# A minibinder for a Bacillota thioesterase

The target is a thioesterase from Bacillota, or possibly one domain of it.

Target sequence: MDFTIKPNSQGEISEVVVLDNTAIKMGSGKSPVYATPALVALMENAAILACESQLPEGYNTVGIAINVKHLAATPIGLTVTAKATLVEQDRKKLSFKIEAFDDAGKVGEATHDRFIIESAPFLAKAEAKKDLKK

Starting binder: DDDDDDASEAEVRRAQLAFVRALMRYVRELRRRNPGNQLAYQLKIMLFRMERRLVTSDPEAFTPDDFVAEMREFFRVLRKFLQ

All structures and binding effects described here are computed, and however reasonable they look, none has been measured.

## Helix 2 and the neighboring loops

Trial 1 changes I to T at position 45, in the binder's helix 2, and is predicted to weaken binding. In the starting design, which serves as the baseline, I45 rests against L49 on a target helix. With T45, the model cannot place the binder reliably. Threonine is smaller, more polar and less suited to a helix, so it probably makes a poorer partner for the leucine.

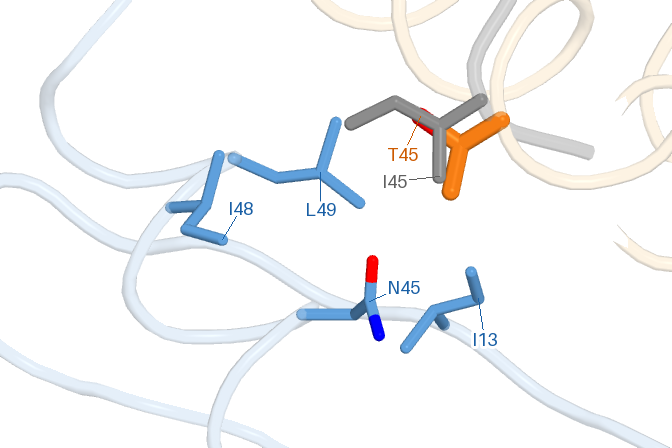
I to T at binder position 45 near target I13, N45, I48 and L49, with the old side chain gray, the new one orange and the target's residues blue. The close-ups each come from a single predicted structure, whose polar contacts are dashed; a bond that most other predictions lack is treated as absent in the text.

In trial 2, G to H at position 36 is predicted to be harmless, with no clear gain. This binder loop residue only grazes target S53 as a glycine, whereas histidine forms a hydrogen bond to the S53 backbone. Binder A69 also comes to lie against target V16. A hydrogen bond at the rim may do little more than replace one made with water. The baseline keeps G36.

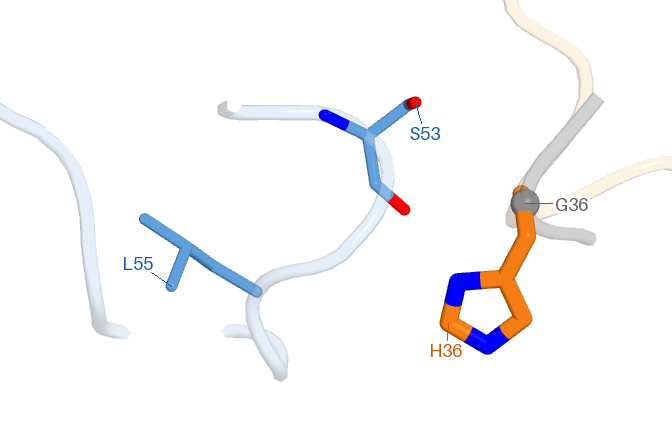
G to H at binder position 36, with target S53 and L55.

Trial 3 pairs A to V at position 61 with R to H at position 76, and the variant is predicted to bind much worse. Binder A61 sits in a loop against target D20, their backbones joined by a hydrogen bond. R76, in helix 3, has no lasting contact with the target. The variant's placement is uncertain. A branched valine might crowd the close backbone approach, but the two changes cannot be separated.

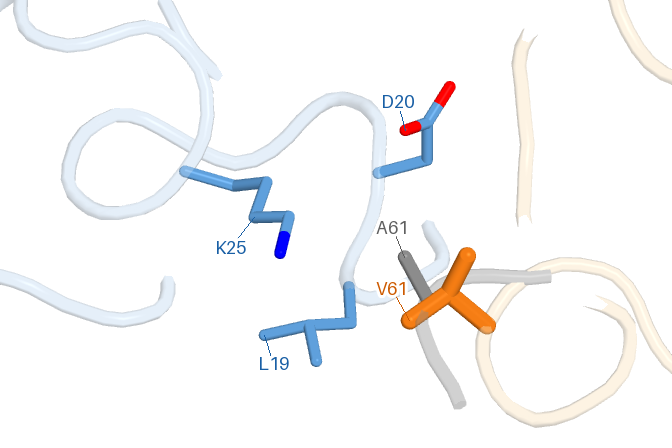
A to V at binder position 61, with target L19, D20 and K25.

## Helix 2 along the target's acidic and nonpolar patches

Trial 4, R to E at position 53, is predicted to be very harmful. Binder R53, in helix 2, forms salt bridges with target E15 and D20, and the variant has no dependable bound arrangement. Glutamate would bring a negative charge to an already acidic patch, so attraction likely turns into repulsion.

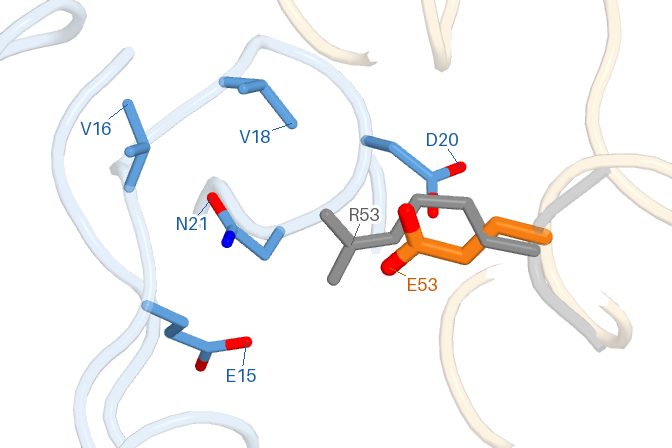
R to E at binder position 53, overlaid on the earlier design's pose, with target E15, V16, V18 and D20.

Trial 5 combines Q to V at position 42 with I to Y at position 45, making the design far less likely to bind, by the model. Both original binder residues touch target L49, and Q42 also hydrogen-bonds to the backbone of target E12. The model finds no convincing fit for the variant. Valine may be too short or tyrosine too bulky, and either could account for the result.

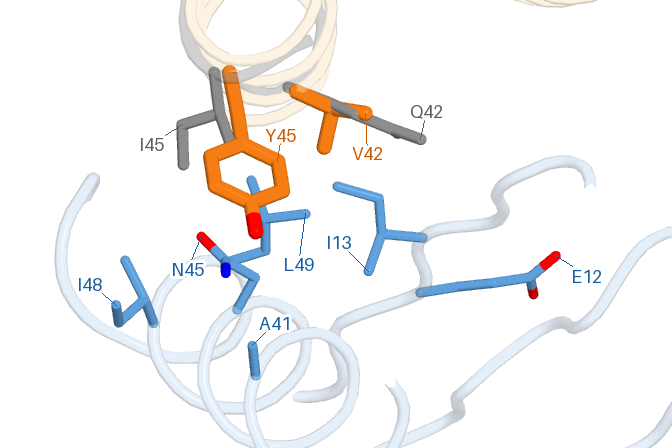
Q to V at binder position 42 and I to Y at 45, overlaid on the earlier design's pose, with target E12, I13, N45 and L49.

Together, Y to R at position 41 and R to N at position 53 are predicted to impair binding severely in trial 6. Binder Y41 lies across target L49, E52 and S53 and hydrogen-bonds to E52. The variant cannot be positioned with any certainty. It puts a charge beside the target's leucine and removes the salt bridges to target E15 and D20, disturbing both ends of the helix's contact face at once.

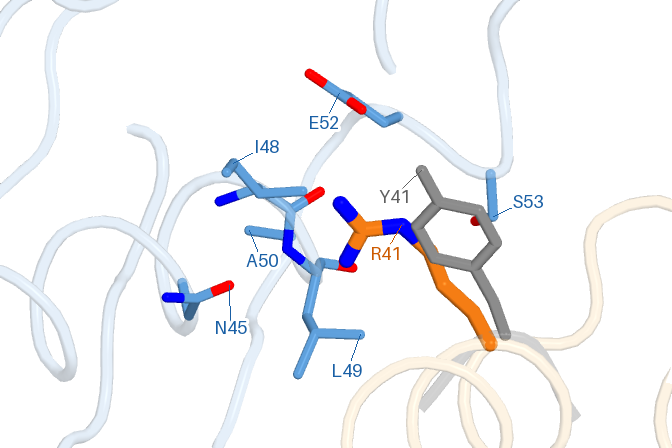
Y to R at binder position 41, overlaid on the earlier design's pose, with target I48, L49, E52 and S53.

Trial 7 tries R to Y at position 53, which is predicted to weaken binding greatly. Again the model settles on no trustworthy complex. Tyrosine brings no negative charge, so repulsion cannot be the whole story at this position. Its large, rigid ring may fit poorly beside target E15 and D20 while offering nothing to replace the salt bridges.

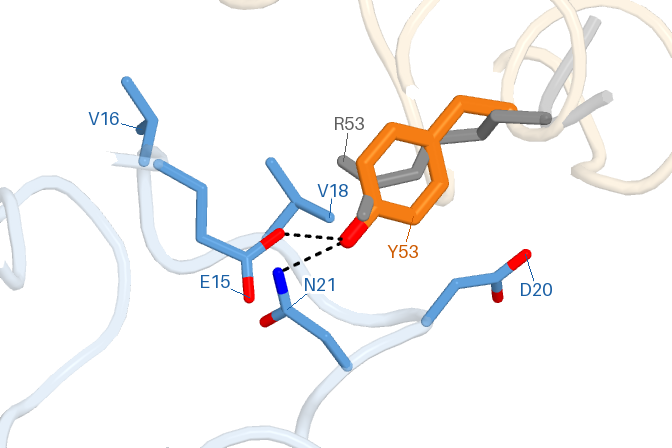
R to Y at binder position 53, with target E15, V16, V18 and D20.

With R to H at position 49, the trial 8 design is predicted to bind worse. Binder R49, a turn before position 53, forms a salt bridge with target E15, and the variant's docking is unclear. Histidine is shorter and mostly uncharged at neutral pH, so it probably cannot keep that pairing. The starting design is still the baseline.

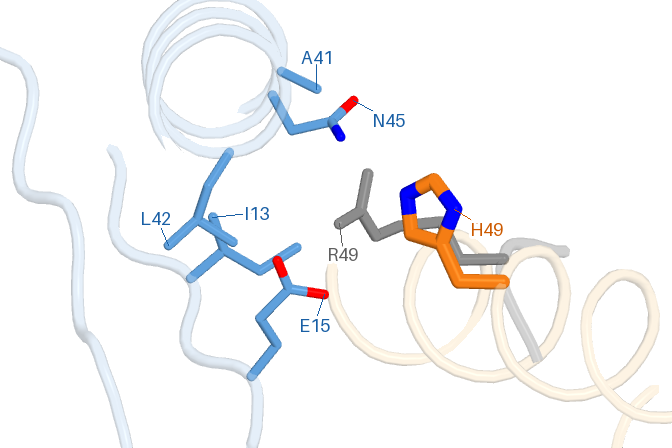
R to H at binder position 49, with target I13, E15, L42 and N45.

Trial 9 makes two changes, Y to L at position 41 and Q to M at position 42, and is predicted to improve binding greatly. Binder L41 covers target L49, E52 and S53 as the tyrosine did, without the hydrogen bond to E52. M42 stays against target L49 and gives up the hydrogen bond to the E12 backbone. Elsewhere, binder E70 loses its close contact with target V16.

A large predicted gain despite lost hydrogen bonds suggests that the surface around target L49 prefers well-fitting nonpolar side chains. Neither change is tested alone, and both enter the new baseline.

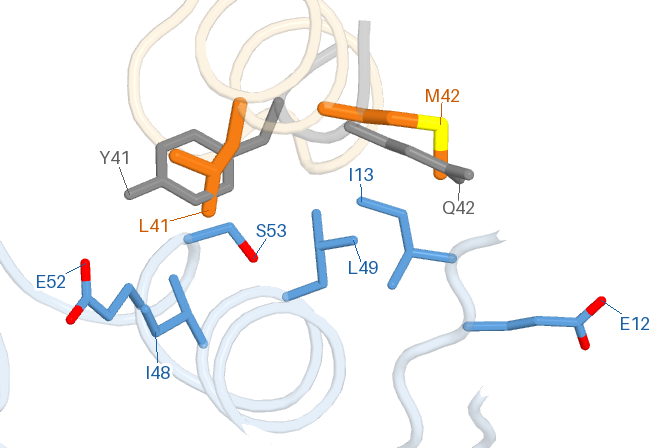
Y to L at binder position 41 and Q to M at 42, with target E12, I13, L49, E52 and S53.

Trial 10 joins G to H at position 36 with R to H at position 53, and is predicted to strengthen binding. Binder H36 again reaches the backbone of target S53. H53 gives up the salt bridges to target E15 and D20, and instead nestles against D20 and hydrogen-bonds to it. Other contacts shift too. Binder Q38 now leans on target L49, I45 meets target I13, and R49 bonds to the target S14 backbone. Binder L41 leaves target S53, and S57 loses its hydrogen bond to target D20.

H36 alone made little difference on the earlier baseline, which points toward H53 or the combination without proving either. Position 53 apparently needs a suitably shaped hydrogen-bond donor for D20 more than a full positive charge. Both histidines are carried forward.

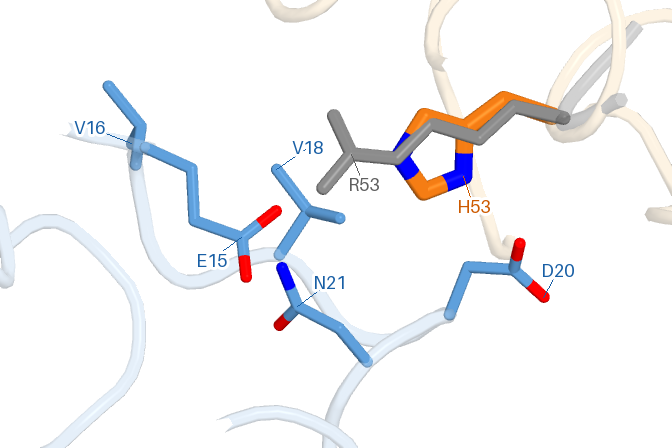
R to H at binder position 53, with target E15, V16, V18 and D20.

## Contacts along the target's strand and loop

In trial 11, M to V at position 42 and S to N at position 57 are together predicted to be highly harmful. In the current baseline, binder M42 spans target I13 and L49, while the shorter valine reaches only L49. Binder S57, in a loop, touches target D20, but asparagine does not hold that contact. Binder A61 also loses touch with target L19. Valine at 42 has now appeared in two unfavorable pairs, which hints that reach matters without isolating it.

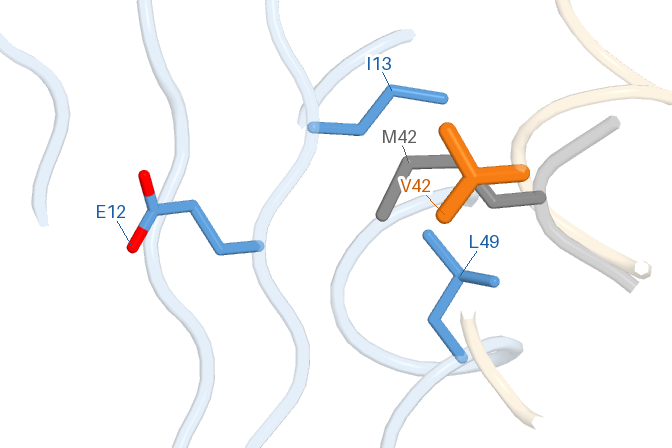
M to V at binder position 42, with target E12, I13 and L49.

Trial 12 changes R to H at position 49 and D to Q at position 66, leaving the design less likely to bind, by the model. Binder R49 lies along target E15, forms a salt bridge with it and hydrogen-bonds to the S14 backbone. H49 trades all this for a hydrogen bond to target N45. Q66, in helix 3, touches target V18 just as the aspartate did. Given trial 8, losing the arginine is the likelier cause.

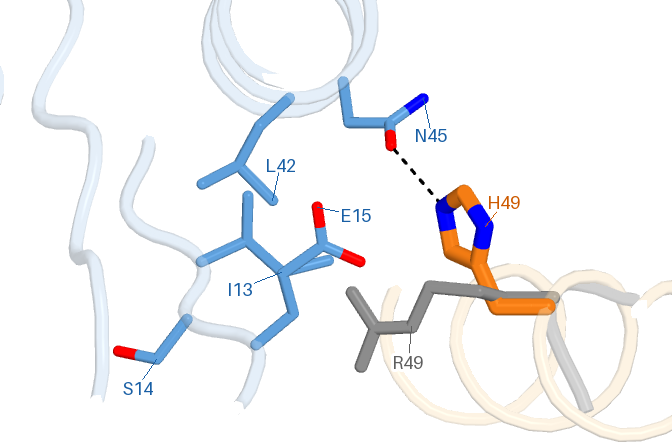
R to H at binder position 49, with target I13, S14, E15 and N45.

For trial 13, H to R at position 36 with I to Q at position 45 is predicted to impair binding sharply. In the baseline, binder H36 bonds to the target S53 backbone, and I45 is tucked among target I13, N45 and L49. No reliable complex emerges for the variant. A polar glutamine in that largely nonpolar spot is a plausible cause, in line with trial 1, though the arginine may contribute.

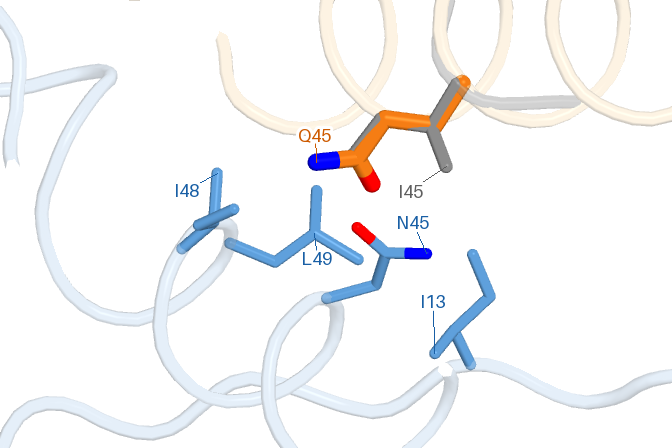
I to Q at binder position 45, overlaid on the earlier design's pose, with target I13, N45, I48 and L49.

Trial 14, E to L at position 73, is predicted to be helpful. Binder E73, in helix 3, makes no persistent contact, while leucine settles against target S14 and E15. Binder A69 and E70 also close onto target V16. Removing a negative charge near E15 and adding nonpolar surface probably lets helix 3 sit closer to the target's strand. L73 joins the baseline.

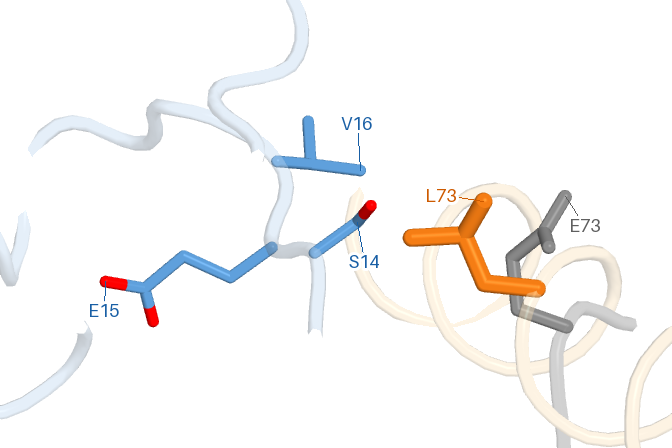
E to L at binder position 73, with target S14, E15 and V16.

## The margins of the interface and helix 1

Trial 15 brings S to R at position 8 and M to H at position 46, and is predicted to bind about as well as the baseline. Binder position 8, in helix 1, stays clear of the target with either residue. In helix 2, M46 only brushes target I13. H46 makes fuller contact with it, but binder M42 loses its own, so the two may offset each other. Neither change is kept.

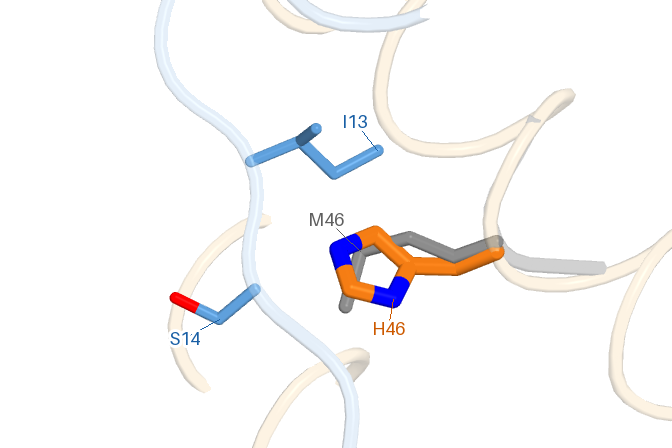
M to H at binder position 46, with target I13 and S14.

S to A at position 57, in trial 16, is predicted to be harmless. Binder A57 touches target D20 as the serine does. The serine's hydrogen bond to D20 disappeared in trial 10, so a small side chain seems to be enough. The baseline retains S57.

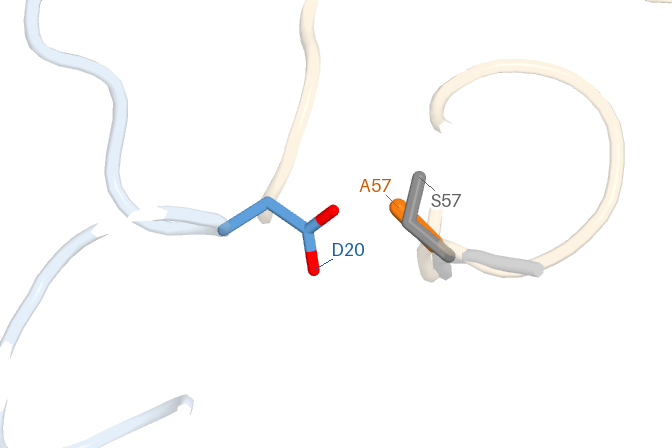
S to A at binder position 57, with target D20.

Trial 17 changes L to V at position 41 and L to Q at position 73, and is predicted to weaken binding. Binder V41 keeps the contacts with target L49 and E52 and adds S53, while Q73 falls away from target S14 and E15. Binder R31 and K44 gain salt bridges to target E52. However, binder M42, F62 and A69 lose their contacts with target I13, V18 and V16, respectively. The new charge pairs apparently do not make up for looser packing, though neither change can be singled out.

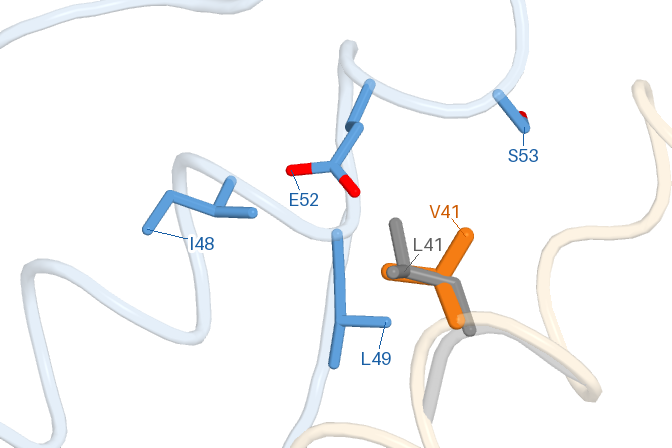
L to V at binder position 41, with target I48, L49, E52 and S53.

With Q to R at position 38 and F to I at position 62, the trial 18 design is predicted to bind far worse. Binder Q38, in helix 2, hydrogen-bonds to the backbones of target Q10 and L49. Arginine still touches L49 but makes neither bond. Binder F62, in a loop, rests on target V18, a contact that isoleucine does not maintain.

Binder S57 regains its hydrogen bond to target D20, but M42 parts from target I13, and R49 loses its bond to target S14 and its close fit along E15. Anchors at opposite ends of the interface go together, so the share of each is unknown.

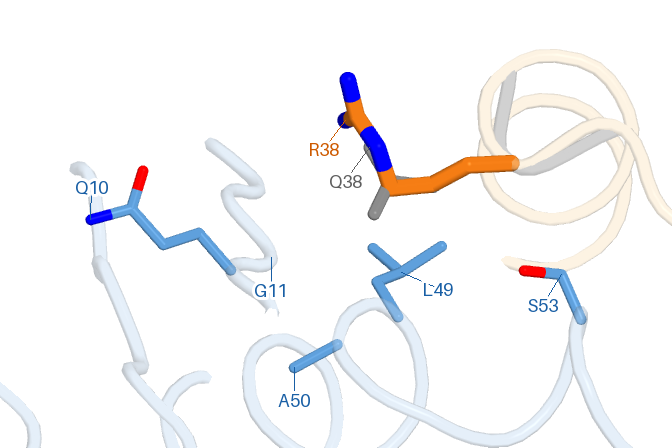
Q to R at binder position 38, with target Q10, G11, L49 and S53.

Trial 19, A to R at position 15, is predicted to leave binding essentially unchanged. Neither residue engages the target from this site in the binder's helix 1, which fits the lack of effect. The change is not kept.

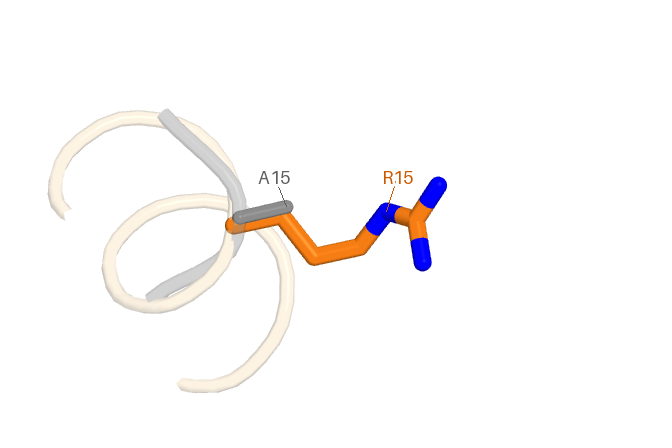
A to R at binder position 15, with no target residue close enough to be drawn.

## The whole interface

The best design overall is the baseline from trial 14, which is predicted to bind far better than the start and has a confidently modelled interface. It carries G to H at position 36, Y to L at 41, Q to M at 42, R to H at 53 and E to L at 73.

Final binder: DDDDDDASEAEVRRAQLAFVRALMRYVRELRRRNPHNQLALMLKIMLFRMERHLVTSDPEAFTPDDFVAEMRLFFRVLRKFLQ

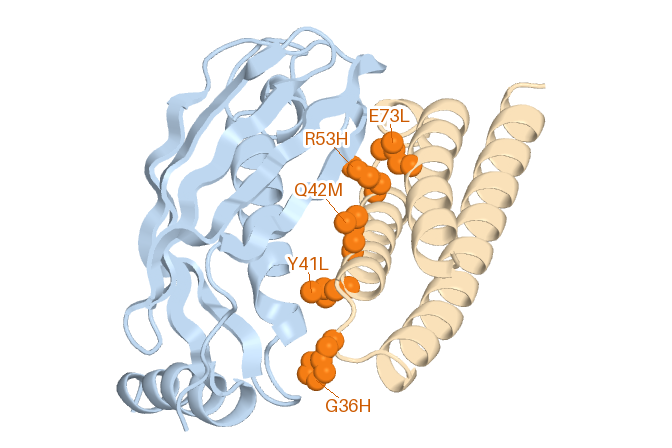
The whole final complex, with the target pale blue, the binder pale orange and the side chains that differ from the start as orange spheres.

The predictions favor a nonpolar face on helix 2, with binder L41, M42 and I45 gathered around target L49 and the latter two reaching target I13. Beside them, binder Q38 supplies an amide that bonds to the target's backbone. At the acidic patch, they favor a long, positive arginine at binder position 49 for target E15, and histidine at 53, modelled together with H36, for target D20.

Along the target's strand and loop, the favored design has a nonpolar L73 against target S14 and E15, and an aromatic F62 on target V18. Small residues at binder positions 57 and 61 sit close to target D20. Positions 8, 15, 36 and 46 appear more tolerant.

The predictions argue against threonine at binder position 45, histidine at 49, glutamate or tyrosine at 53, and glutamate at 73. On the weaker evidence of paired changes, they also disfavor shortening positions 41 and 42 to valine, putting glutamine or tyrosine at 45, enlarging 57 or 61, and replacing Q38 or F62. Overall, they favor close, continuous packing over simply adding hydrogen bonds or salt bridges at the rim.